Remodelling a nanobody against a NIPSNAP protein

The binder covered a patch of a NIPSNAP protein from Pseudomonadota made up of one side of a helix, the loop following it, and the edge of a strand. Charged side chains lay among hydrophobic ones across this surface. The binder was a 116-residue nanobody, numbered here sequentially along its chain rather than by an antibody convention. All structures and effects were computed, and none was confirmed by experiment.

Target sequence: MYVERCTYHCLPDRLPALLDRFRNDTLRLFEKHDFRPLGFFVTEFGQNRPELVYLLAWDSLDQRMAAWQAFRADPEWTVARKKSEEDGFLVDAMSNDILIPTDFSPIR

Starting nanobody: QVQLVESGGGLVQPRGSLRLSCAASGFTPFINKISWYRQAPGKEREMVSTIGMLAGTTNYSDSVKGRFTISRDNAKNTVYLHMNSLKPEDTAVYYCNARTFSDSPWGQGTQVTVSS

Predicted starting complex, target first:
Amino acid sequence: MYVERCTYHCLPDRLPALLDRFRNDTLRLFEKHDFRPLGFFVTEFGQNRPELVYLLAWDSLDQRMAAWQAFRADPEWTVARKKSEEDGFLVDAMSNDILIPTDFSPIR
Amino acid sequence: QVQLVESGGGLVQPRGSLRLSCAASGFTPFINKISWYRQAPGKEREMVSTIGMLAGTTNYSDSVKGRFTISRDNAKNTVYLHMNSLKPEDTAVYYCNARTFSDSPWGQGTQVTVSS
Repeated sequence: MYVERCTYHCLPDRLPALLDRFRNDTLRLFEKHDFRPLGFFVTEFGQNRPELVYLLAWDSLDQRMAAWQAFRADPEWTVARKKSEEDGFLVDAMSNDILIPTDFSPIR
Repeated sequence: QVQLVESGGGLVQPRGSLRLSCAASGFTPFINKISWYRQAPGKEREMVSTIGMLAGTTNYSDSVKGRFTISRDNAKNTVYLHMNSLKPEDTAVYYCNARTFSDSPWGQGTQVTVSS
């Protein structure tokens, strides 16, 4: 199993709009495309606030690649992204890390 | 691990109704999807309906659309399959399946018999 850590560094004051896109569109699209989220978090303390972090489970990197390709190609995603950014961009930077659980991890 | 227990099966007349329950226990916060499958004698197990646990997205096989409804009760950690307008062709063992972050456990099944 792989765990993907996705990190969105939001522009100032844009975190509420990013979270609204998740609530209204992204979570449903994740379900549509068989994403397996483990959790969604905002950074309470840190130099990179405001920030959204979420974790995804994958059986393989090929599965991950196919799922993200299908998600990005979905017209429903294109519409949702445009709507959320009518008043400007939401994120300044994003990163993705592929993690392997340790044998002592409860998620493994 | 997640444990699944089905209930609500039984004998019913054609055009009747039943409600199946799938109760989930154990490590439930990481269930992504719960599905109902069925298997008639001599046939392969087939998908009936699914519900996503994050946003509640539902799907149905063509054979049950308009007759079956899947729903969930978060307070009870339970998913329901409401079966209406039952036909003899719906006779099968109905299984609940969960997709977790790491595995896909199955329940033991509940028999539904629609008299011919």

At the start, the nanobody's CDR2 loop lay against the target helix around E31, while CDR1 and CDR3 met the loop around target R36 and its neighbours. Each mutant was built from and compared with the baseline, the best design up to that point. All swaps were in the nanobody.

The first mutant, G52R, replaced a CDR2 glycine that only grazed target E31. It was predicted to bind far more weakly, and no reliable bound structure emerged. An arginine might have been expected to pair with the glutamate, but there was probably too little room for it.

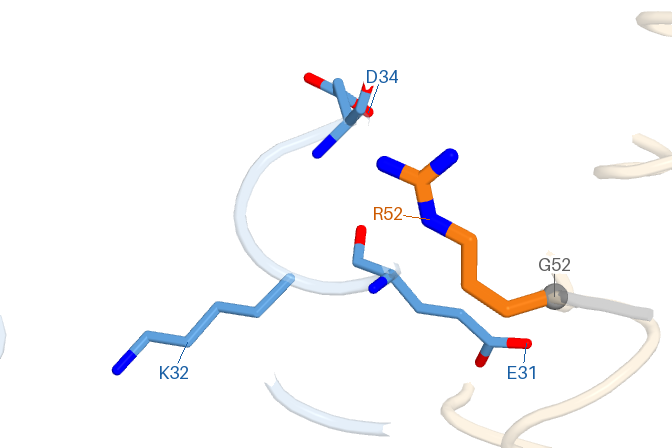
G52R overlaid on the baseline pose near target E31, K32 and D34, with the old residue gray, the new one orange and target residues blue. These views use one predicted model apiece and draw its polar contacts as dashes; a bond that most other predictions lack is treated as absent in the text.

G52R+G56Q combined that swap with one at another CDR2 glycine, whose backbone hydrogen-bonded to target E31. The pair was predicted to be strongly deleterious, again without a dependable pose. Since G52R alone did as much, little could be learned about G56Q.

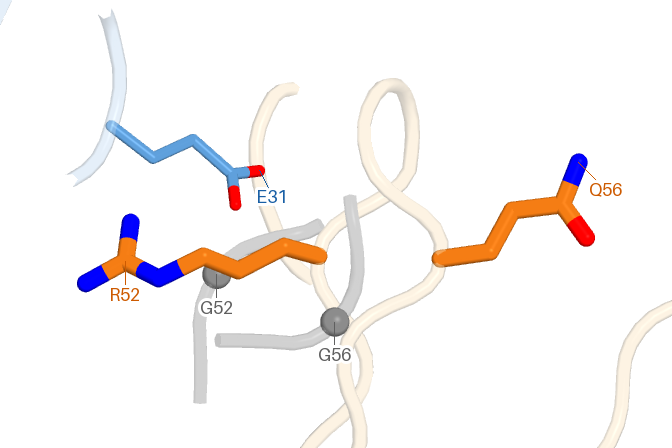
G52R+G56Q beside target E31.

In CDR3, F101 rested against target M1, L38 and I107 and made a backbone hydrogen bond to target R36. F101Y was predicted to be neutral. The tyrosine kept these contacts and added a hydrogen bond to the backbone of target P106, which may only have repaid the cost of taking its hydroxyl out of water. The starting design remained the baseline.

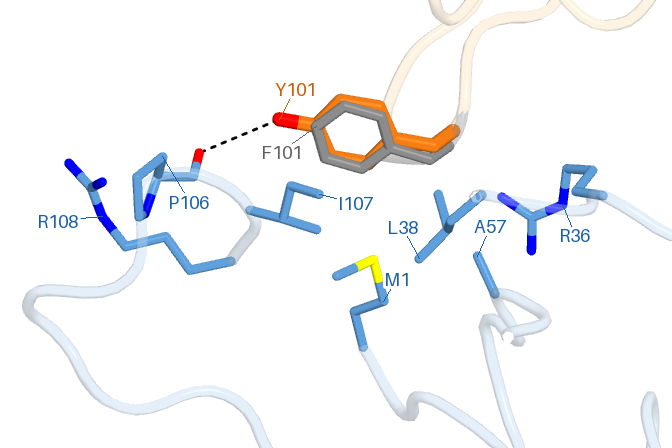
F101Y among target M1, R36, L38, P106 and I107.

T57I+F101A removed that same ring and also replaced a CDR2 threonine that leaned on target E31 and hydrogen-bonded to it through both backbone and side chain. This mutant was predicted to bind more tightly and became the baseline. I57 kept the backbone bond and spread across target R28, E31 and K32, whose long carbon stems can support a hydrophobic group despite their charged tips. A101 retained only its backbone bond to target R36, while binder T100 gained one to that residue and binder A55 settled against target E31. Broader helix packing could explain the gain, although the two swaps were not separated.

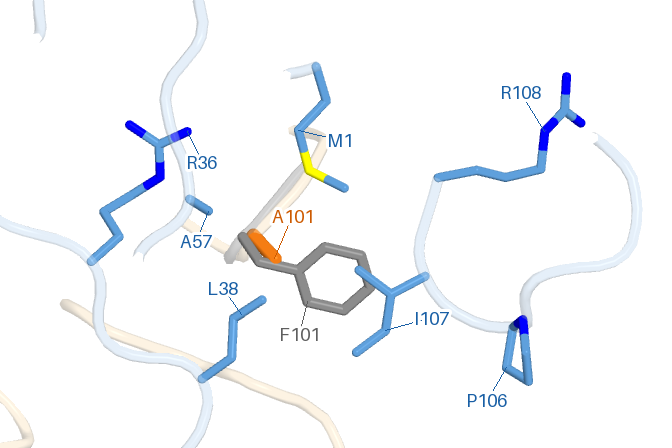
The F101A swap of this pair, with target M1, R36, L38 and I107.

A55M lengthened a CDR2 residue that touched target R28 and E31 and bonded to E31 through its backbone. Predicted binding was essentially unchanged. The methionine reached target L27, but binder M53 lost its backbone bond to target E31, and binder L54 lost its packing on target E31 and P37. Gain and loss apparently cancelled, and the alanine stayed.

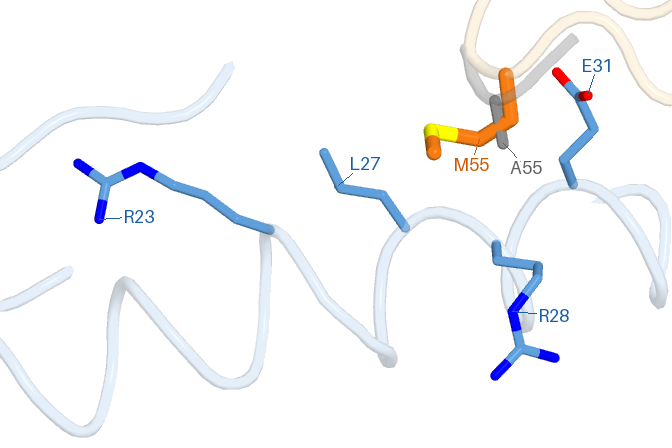
A55M with target R23, L27, R28 and E31.

I57R+A101F replaced the isoleucine lying across target R28, E31 and K32, and restored the ring where alanine made just a backbone bond to target R36. The predicted effect was severely deleterious. F101 recovered its old contacts, whereas R57 held on to target E31 and K32 but lost R28. Because the starting design had accommodated F101, suspicion fell mainly on the new positive charge near two basic target residues, though it was not tested alone.

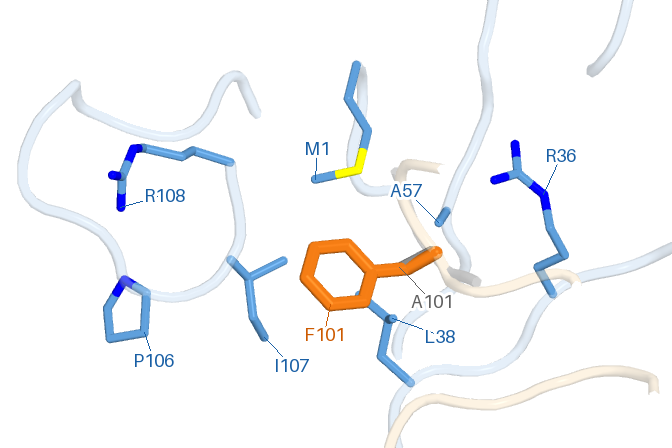
The A101F swap of this pair, with target M1, R36, L38 and I107.

G52S put a small polar side chain on the glycine that skimmed target E31. Even this was predicted to bind much more weakly, with no trustworthy pose. The result suggested that the site either had almost no spare room or needed a backbone shape that glycine adopts most easily.

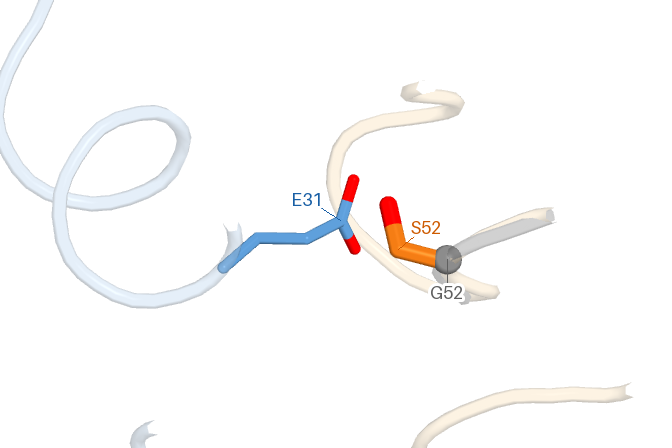
G52S overlaid on the baseline pose beside target E31.

M53N+R99W altered two loops. M53 in CDR2 made a backbone bond to target E31, while R99 in CDR3 formed a salt bridge with target D59 and lay against target R36 despite their like charges. The mutant was predicted to bind more weakly and was dropped. N53 kept the backbone bond and W99 packed on target D34 and R36, but the salt bridge was gone, as was the packing of binder A55 on target E31. The bridge may have been worth more than relief from repulsion, although M53N could also have contributed.

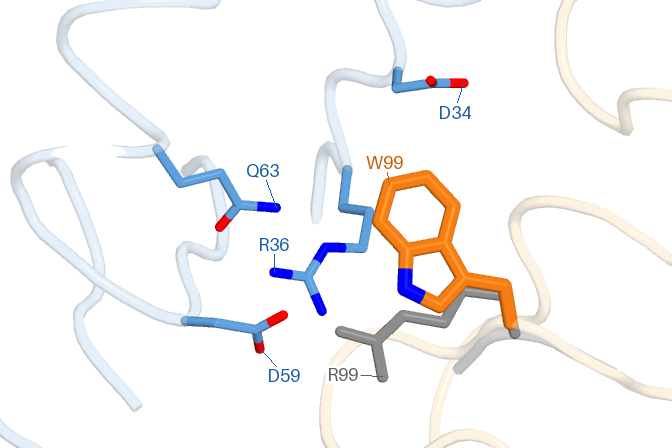
The R99W swap of this pair, with target D34, R36 and D59.

F30M+N32Y changed CDR1, where F30 touched target L38 and I107 and N32 touched target R36. The combination was predicted to be beneficial and was adopted as the baseline. Y32 lay against target R36 and P37 and hydrogen-bonded to the P37 backbone. M30 made no lasting contact, and binder L54 lost touch with target L27. Aromatic rings pack well against arginine and proline, making the tyrosine the likelier source of the gain, but neither swap was tried singly.

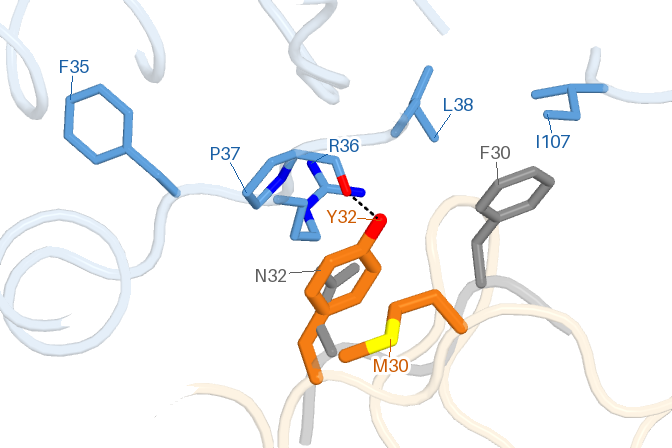
F30M+N32Y with target R36, P37, L38 and I107.

G52P placed a rigid residue at the glycine bordering target E31. A large loss of binding was predicted. The proline itself packed on E31, but binder A55 and I57 no longer did, and I57 also lost its backbone bond there. Proline probably distorted the loop, trading several interactions for one.

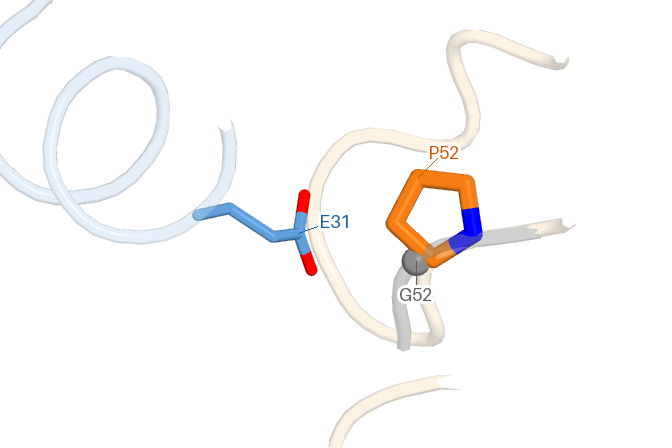
G52P beside target E31.

I57E put a negative charge in place of the isoleucine spanning target R28, E31 and K32. It was predicted to be deleterious. The glutamate formed a salt bridge with target R28 and kept the backbone bond, but its contact with target K32 disappeared, as did the packing of binder A55 on target E31. An exposed ion pair probably could not offset the lost hydrophobic cover and the nearby charge of E31.

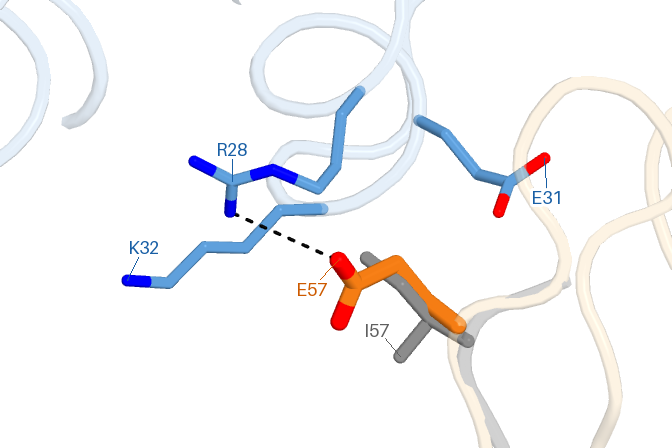
I57E with target R28, E31 and K32.

Y32W+M53N enlarged the ring lying on target R36 and P37 and replaced the methionine whose backbone bonded to target E31. Weaker binding was predicted. W32 kept the tyrosine's contacts and extended to target L38 and A57, N53 kept its bond, and binder L54 regained target L27. However, binder A101 lost its backbone bond to target R36. The larger ring may have displaced CDR3, or M53N, now present in two weaker mutants, may have carried a cost that the contacts did not reveal.

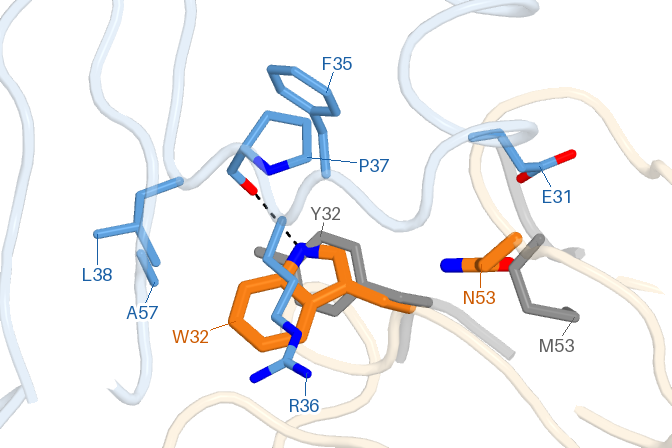
Y32W+M53N with target E31, R36, P37, L38 and A57.

Y32I+G52P exchanged the tyrosine on target R36 and P37 for a branched side chain, along with proline at the glycine next to target E31. The mutant was predicted to bind far more weakly and could not be placed with confidence. G52P had been very costly alone, so the effect of isoleucine remained unknown.

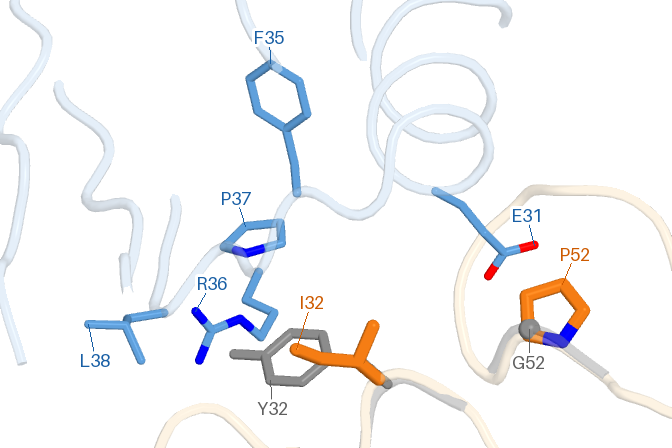
Y32I+G52P overlaid on the baseline pose, with target E31, R36 and P37.

Y32T+G52F shrank the same tyrosine and put a ring on the same glycine. This too was predicted to be strongly deleterious, with no reliable pose. Intolerance at position 52 would have been enough to explain it, though losing the tyrosine may have added to the damage.

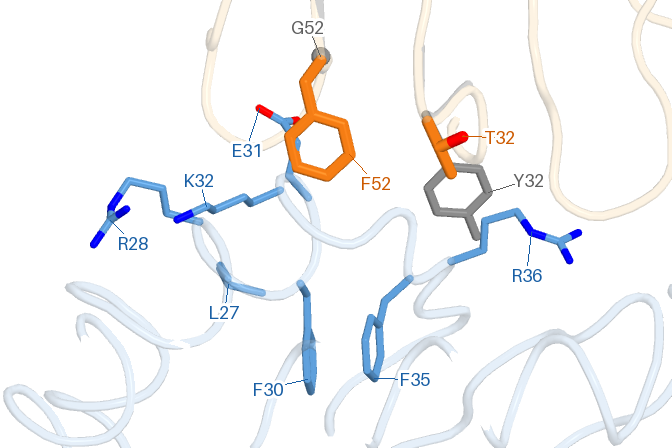
Y32T+G52F overlaid on the baseline pose, with target E31, K32, F35 and R36.

L54Y replaced a CDR2 leucine that touched target E31 and P37 and made a backbone bond to E31. Tighter binding was predicted, and this mutant became the baseline. The tyrosine kept the bond and packed on target L27 instead. Binder A55 lost its packing on target E31, and binder I57 its packing on target R28. A broad ring may have covered the hydrophobic L27 more effectively, but the contacts alone did not account for the gain.

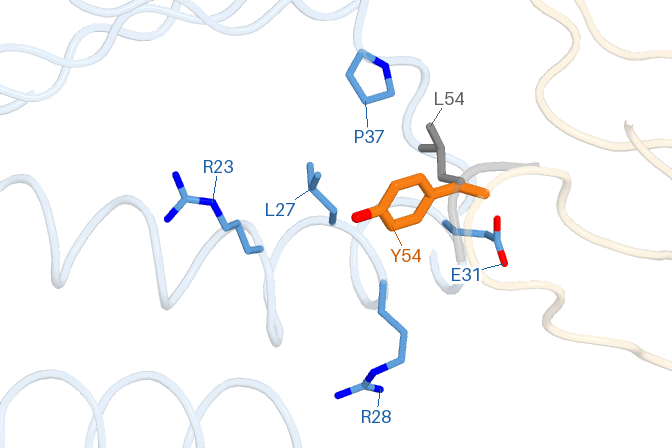
L54Y with target R23, L27, R28, E31 and P37.

G52K+G56N replaced both CDR2 glycines, one grazing target E31 and the other bonded to it through the backbone. The prediction was for much weaker binding, without a credible pose. This matched every other swap at position 52 and left the tolerance of position 56 unresolved.

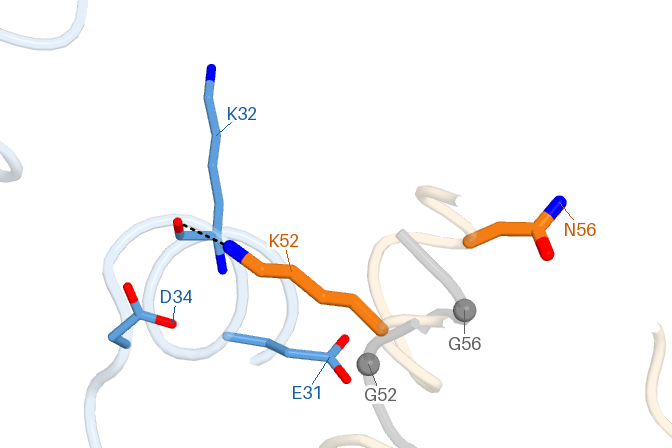
G52K+G56N overlaid on the baseline pose near target E31, K32 and D34.

Y54R+A55G changed the tyrosine on target L27 and the alanine on target R28, both bonded to target E31 through their backbones. The pair was predicted to be deleterious and was not kept. Both bonds survived and R54 still touched L27, but G55 no longer reached R28, and binder M53 lost its bond to E31. A positive charge near the helix's arginines, a more flexible loop, or both could have been responsible.

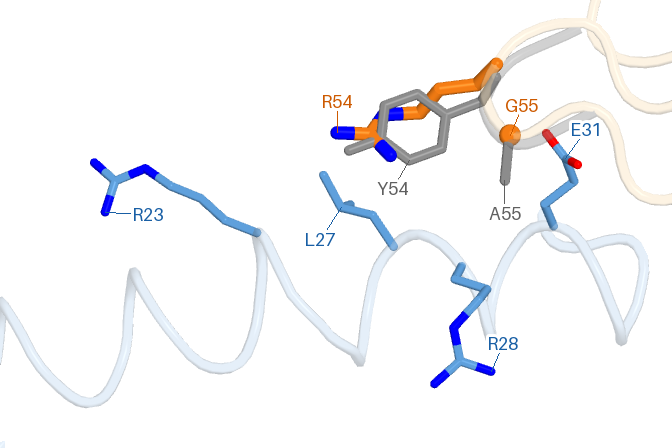
Y54R+A55G with target R23, L27, R28 and E31.

The best design overall was therefore F30M+N32Y+L54Y+T57I+F101A. It had a confidently modelled interface and was predicted to bind far more tightly than the starting nanobody.

Final nanobody: QVQLVESGGGLVQPRGSLRLSCAASGFTPMIYKISWYRQAPGKEREMVSTIGMYAGITNYSDSVKGRFTISRDNAKNTVYLHMNSLKPEDTAVYYCNARTASDSPWGQGTQVTVSS

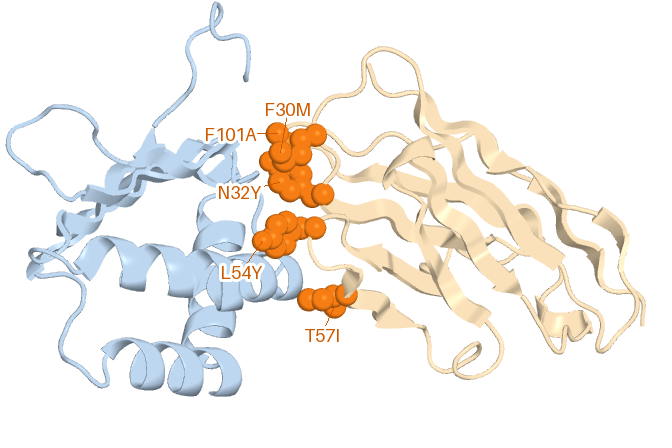
The final complex, with the target pale blue, the nanobody pale orange and the side chains that differ from the start as orange spheres.

Taken together, the predictions favored a CDR2 loop whose backbone, from position 53 to 57, hydrogen-bonded to target E31. Glycine at 52 appeared essential to that arrangement, since every mutant replacing it fared far worse. Around this anchor they favored tyrosine at 54 against target L27, alanine at 55 with no gain from methionine, and hydrophobic isoleucine at 57 over the stems of target E31 and K32. Mutants bringing charge to 54 or 57, or asparagine to 53, were disfavored, although of these swaps only I57E was tested alone.

On the adjoining target loop, the favored design placed tyrosine at 32 against target R36 and P37, and kept salt bridges from binder K33, which was never varied, to target D34 and from binder R99 to target D59. Position 101 offered a backbone bond to target R36, and neither it nor position 30 needed a ring on target L38 and I107. The predictions thus favored preserving the backbone bonds and adding uncharged packing around them, while avoiding new contacts that came at their expense.